Biochemist: The target is a surface antigen domain-containing protein from Cupriavidus.

Target sequence: MNRRYRILHALACSAAMLAGAMSAGPAVAYFDHYLGGTIVGTLTQDQLTALTDVFRRTLEQGADGARMPFRLPPDARERQVEGSFTPLQSRRDHGDRCRQLRSEFRRAGETEAWTGWYCKEKDGSWKSRKLPK

Starting antibody Fv: VH: EVQLVQSGAEVKKPGESLKISCKGSGYSLTSSIIGWVRQMPGKGLEWMGDIAINDSEAYYSEKFKVQVTISADKSISTAYLQWSSLKASDTAMYYCARIEFHLGEYSAYWGQGTLVTVSS VL: DIVMTQTPLSLSVTPGQPASISCRSSQSLLSSFGYNQLHWYLQKPGQSPQLLIYEASNRAEGVPDRFSGSGSGTDFTLKISRVEAEDVGVYYCMQEYKFPYTFGQGTKVEIK

The two are predicted to dock like this:
């Protein structure tokens, strides 16, 4: 399994764990900051795949301060999810590249926004990490 | 329905501190990002910075970074803009706003503005 | 910082006539995901700004269809097909592409 699919599965697993707290997977450590989020936890697999691609591309290539808006494909009930990722700042932690990311999600009158740190692990995956402000 | 209500006008002297507020109501406001915008007399709009209410993470325009503090109290859905030492050049109208894009279901919401006058 | 340049800065319009306002950015506002992160606001006299157009071409809720936006990348246009008395005020373009977010200088629209 290639690392991009593991990142996609990690994000998907974390999103599912926020919604259901039932899924166990290698991605649990990514998204402990999303425990209260309901939009991400209720995404379809196609929506999670699209979200993971946007998330990864933003962390890899996005400039600090650049707001990266996205729209996910609608689900079977035609519910559209839109949002943005904005890297706020970057620094090193224990040699790892880390980025503070602001996340916004919107669906049918609901909005969710969080800020969290993500660090690129030696295996190339991005995982959530608690860093001091 | 989302509504942003700002604290009232202020008349201050240089060197004084000031904290103005922006209180919101409506669905998920505690999950919202609130921006602050300055409008100097007769001038255009300037984005100062914003804050994610839920986690109190603020981001500042470099121009304003050392001049003001942006903070929030999510328990009362309120964002704040604060000066430790006002200058006459801080005389302006200050707006709070939810500045966001969307597919036509939502509009940006702006507070009514807080006029701050700083004069000796 | 991304510089937003509006032309004209002032516009006097006979009621019922069209109006057109240009906004140019110092760099492209087209995101890598295909969205133009350019918005138009109207500030009526004595009022807070209100959103008219988001992402270059989409009318905000409640905005009359006489308002339209177009353009992509660095060049954007707001058009009012028939100016009415209630359209008086200052029009601003605003970029939400990259911090710090910036506004154009404003275009004052008056009825003559």

Structural biologist: Every structure and effect here is computed by a predictive model, with nothing measured in a lab.

Biochemist: Numbering each chain sequentially, what consequence does A to V at VH position 52 have for binding?

Structural biologist: Predicted binding becomes much stronger. In CDR-H2, alanine only grazes target R102 and T115, whereas valine packs against target R102 and A113. Its extra methyl groups probably fill a gap, outweighing VH E57's lost contacts with target Q100, R102 and K133. This mutant becomes the baseline.

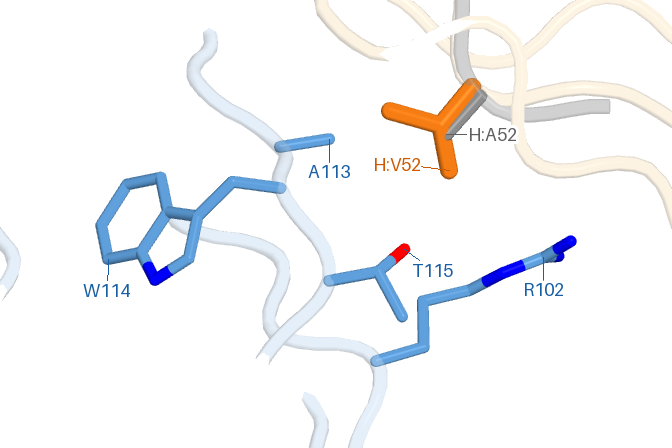
VH A to V at position 52, with the old side chain gray, the new one orange, and target R102, A113, W114 and T115 blue. Here and below, any dashes link polar atoms that lie close in one sampled model; some don't hold up in repeat predictions, and the text doesn't count them.

Biochemist: What does Y to N at VL position 35 do to the interaction?

Structural biologist: It loosens the modelled interaction, so the baseline stays. The CDR-L1 tyrosine lies against target P69, F70 and R71 and hydrogen-bonds to the R71 backbone. Asparagine seems too short to keep any lasting contact.

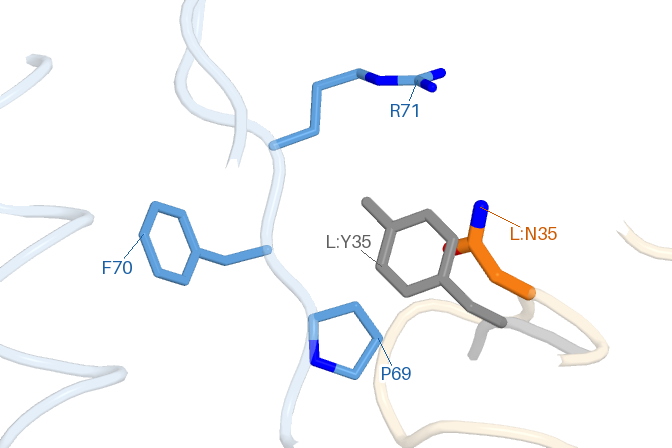
VL Y to N at position 35, with target P69, F70 and R71.

Biochemist: Is E to T at VH position 100 beneficial, detrimental or neutral?

Structural biologist: Neutral in the prediction, and not adopted. In the baseline, this CDR-H3 glutamate only brushes target R67, E104, R106 and T111, so there is probably little to lose. Threonine adds a hydrogen bond to target E104 without evident benefit.

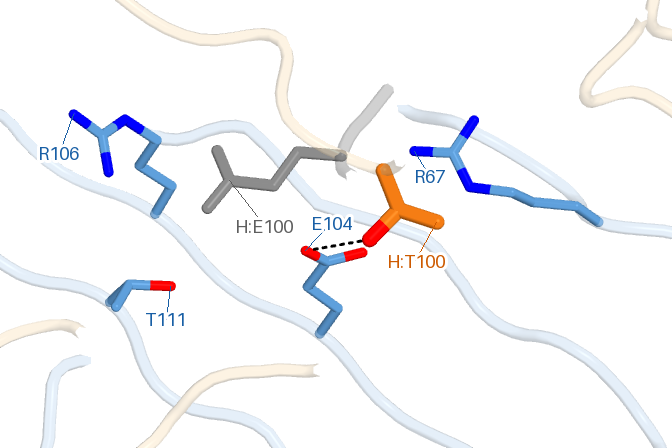
VH E to T at position 100, with target R67, E104, R106 and T111.

Biochemist: How does I to Q at VH position 33 affect binding strength?

Structural biologist: Computed strength drops sharply, so isoleucine stays. From CDR-H1 it rests against target R102, E104 and A113, while glutamine keeps only R102. A branched nonpolar side chain apparently fits this patch better, and new contacts elsewhere with target R102 and R106 don't compensate.

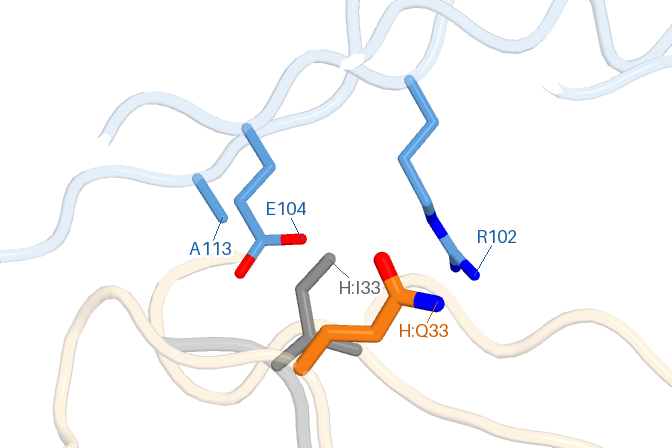
VH I to Q at position 33, with target R102, E104 and A113.

Biochemist: With S to L at VL position 31, does the binder's stickiness change?

Structural biologist: Yes, it is predicted to be far less sticky, and the mutation is dropped. Both residues touch target P69 from CDR-L1, but with leucine the binder shifts, and VL F33 loses target V54, R57 and M68. The added bulk probably doesn't fit.

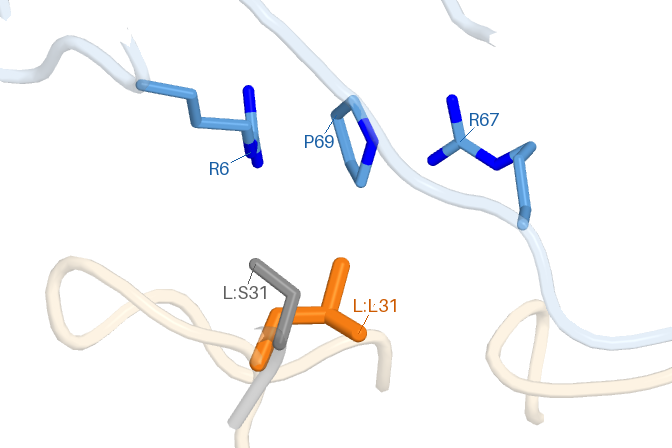
VL S to L at position 31, with target R6, R67 and P69.

Biochemist: What follows for binding from R to T at VH position 98?

Structural biologist: Predicted binding is about the same, and the baseline stands. Arginine, at the base of CDR-H3, hydrogen-bonds to target T111, while threonine has no consistent contact. That bond appears dispensable.

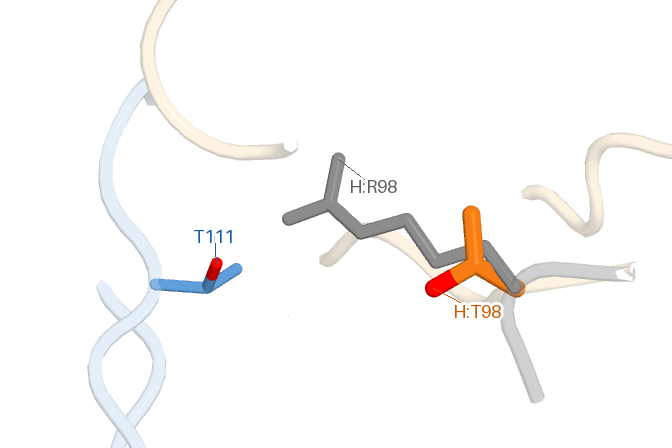
VH R to T at position 98, with target T111.

Biochemist: Tell me what V to P at VH position 52 does to the interaction.

Structural biologist: It greatly loosens the modelled interaction, so valine remains. Proline keeps the packing against target R102 but, like alanine, lacks it at A113. Its ring may also distort the CDR-H2 backbone.

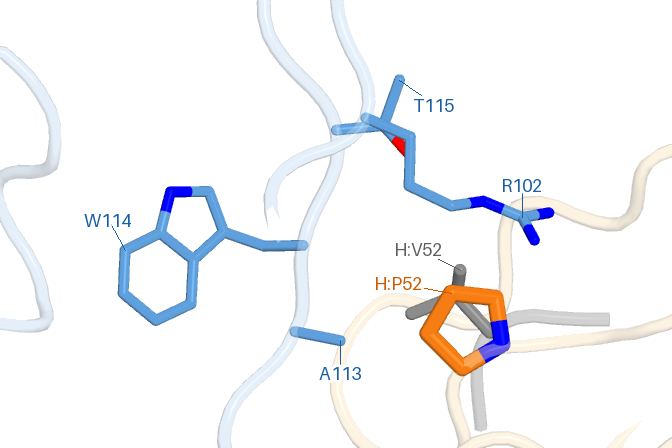
VH V to P at position 52, with target R102, A113, W114 and T115.

Biochemist: How would you label Y to D at VL position 101?

Structural biologist: Detrimental, by prediction, and not kept. The CDR-L3 tyrosine hardly reaches target R67, whereas aspartate forms a salt bridge with it. However, VL E96 loses its own bridge to that arginine, and VL Q37 loses its hydrogen bond to the arginine's backbone. The new charge seems to compete with an existing partner.

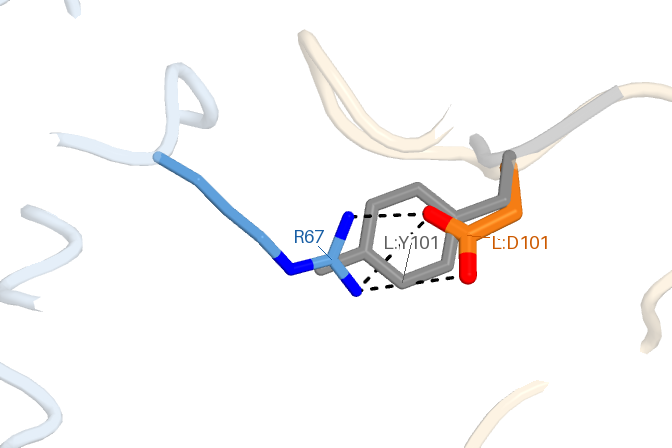
VL Y to D at position 101, with target R67.

Biochemist: What is the impact of H to S at VH position 102 on binding strength?

Structural biologist: Expected strength is essentially unaffected, so the baseline holds. The CDR-H3 histidine packs against target E82, while serine only skims E82 and R106. Neighbouring VH L103 picks up target Q80, which may offset the loss.

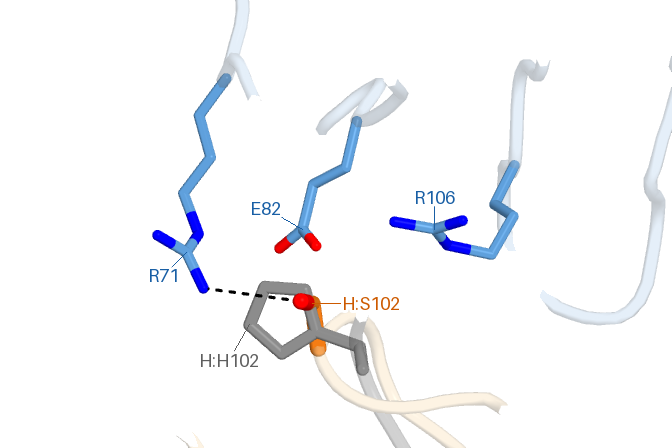
VH H to S at position 102, with target R71, E82 and R106.

Biochemist: With E to D at VL position 96, does stickiness change?

Structural biologist: Yes, the binder is predicted to be stickier. Both acids form a salt bridge from CDR-L3 to target R67, though aspartate gives up glutamate's packing against it. The shorter side chain may hold the charge in place more easily, but the contacts alone don't explain the gain. This mutant, which retains VH V52, becomes the baseline.

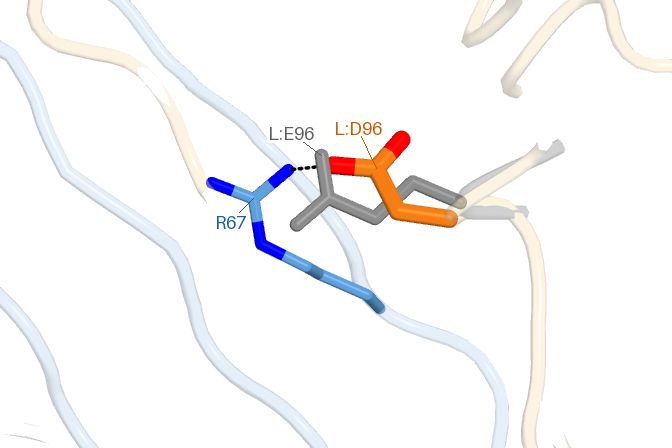
VL E to D at position 96, with target R67.

Biochemist: What consequence does S to H at VH position 32 have?

Structural biologist: Predicted binding becomes weaker, so serine stays. In CDR-H1 it scarcely meets target T111. Histidine packs there, and VH R98 loses its hydrogen bond to that threonine. Since losing that bond was tolerated earlier, crowding by the ring may be the likelier cause.

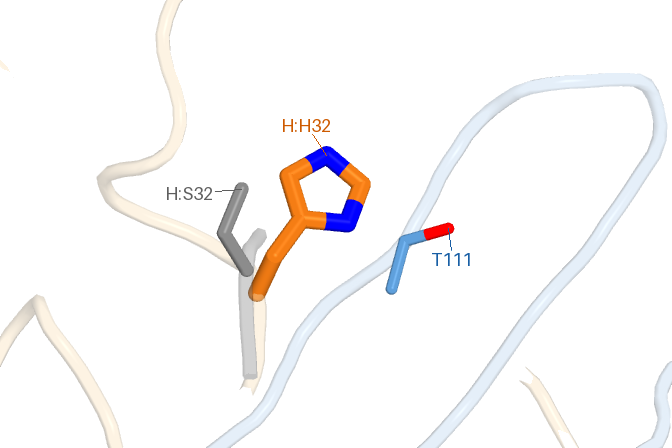
VH S to H at position 32, with target T111.

Biochemist: What does L to N at VH position 103 do to the interaction?

Structural biologist: Nothing notable; the modelled interaction holds, and the baseline is unchanged. The CDR-H3 leucine packs against target E82 and hydrogen-bonds to it through its own backbone. Asparagine loses both contacts, but VH Y106 takes over at E82 and VH F101 reaches target Q80, suggesting an adaptable loop.

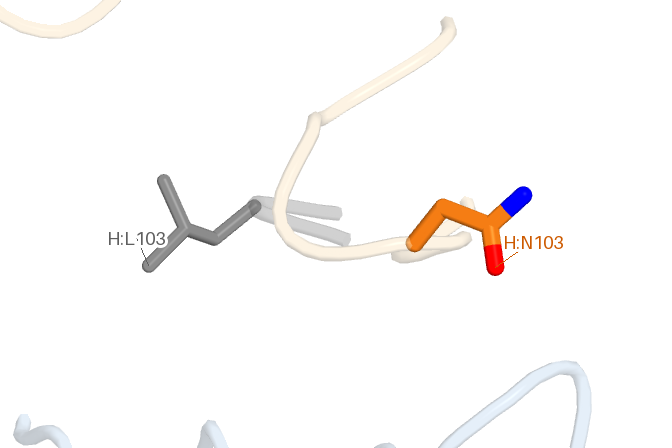
VH L to N at position 103, with the old binder overlaid on the new pose and no target residue near enough to draw.

Biochemist: Is Y to Q at VL position 97 beneficial, detrimental or neutral?

Structural biologist: Detrimental in the prediction, so tyrosine remains. Either residue makes the same backbone-to-backbone hydrogen bond from CDR-L3 to target R67. The cost may be indirect: despite some new contacts elsewhere, VL Y35 loses its bond to the target R71 backbone, and VL K98 leaves target A66.

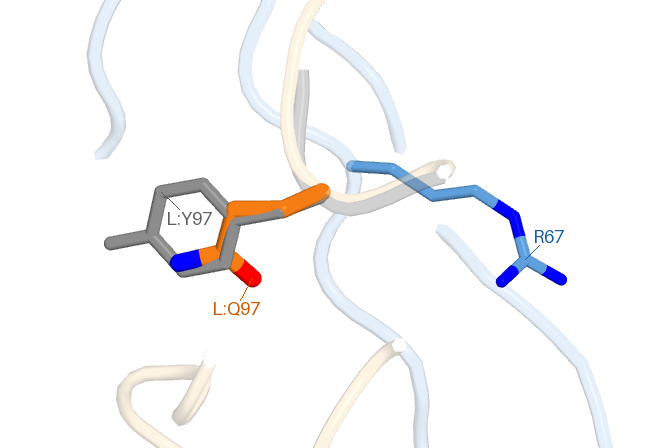
VL Y to Q at position 97, with target R67.

Biochemist: How does F to L at VL position 33 affect binding strength?

Structural biologist: Computed strength decreases, and the mutation is dropped. The CDR-L1 phenylalanine spans target V54 and R57 on a helix and M68 on a strand. Leucine settles against target F70 instead, probably lacking the ring's reach and flat surface.

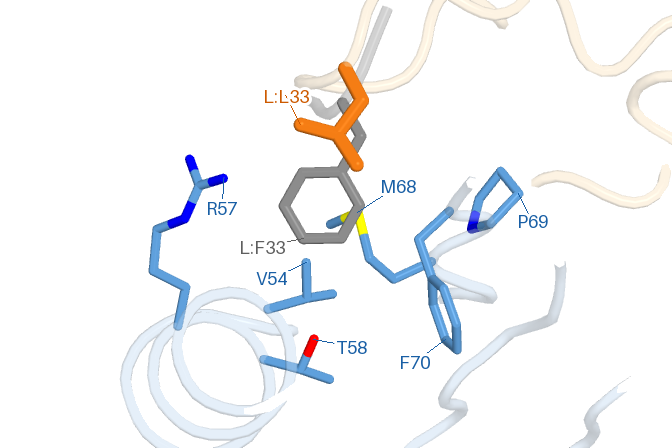
VL F to L at position 33, with target V54, R57, M68 and F70.

Biochemist: Which design comes out best overall?

Structural biologist: The one combining A to V at VH position 52 with E to D at VL position 96. It is predicted to bind far better than the starting design, with a confidently modelled interface.

Final sequence: VH: EVQLVQSGAEVKKPGESLKISCKGSGYSLTSSIIGWVRQMPGKGLEWMGDIVINDSEAYYSEKFKVQVTISADKSISTAYLQWSSLKASDTAMYYCARIEFHLGEYSAYWGQGTLVTVSS VL: DIVMTQTPLSLSVTPGQPASISCRSSQSLLSSFGYNQLHWYLQKPGQSPQLLIYEASNRAEGVPDRFSGSGSGTDFTLKISRVEAEDVGVYYCMQDYKFPYTFGQGTKVEIK

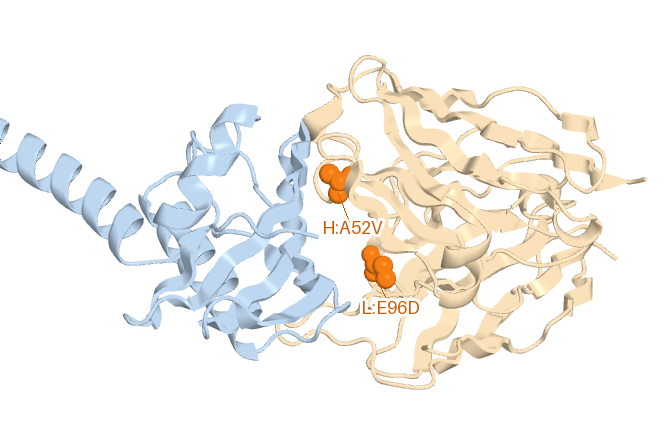
The final complex, with the target pale blue, the binder pale orange and the side chains that differ from the start as orange spheres.

Biochemist: So what does this target want from a binder?

Structural biologist: The predictions favor branched nonpolar side chains against target R102 and A113: isoleucine at VH 33 and valine at VH 52. In CDR-L1 they favor aromatics, with VL F33 on the patch around target V54 and M68 and VL Y35 along target P69 and R71, plus a small residue at VL 31. Target R67 is best served by aspartate at VL 96, with the tyrosines at VL 97 and 101 retained.

They disfavor glutamine at VH 33, proline at VH 52, added bulk at VL 31 or VH 32, and a competing acid at VL 101. VH 98, 100, 102 and 103 each tolerate the polar replacement tried, so those CDR-H3 side chains seem to matter less.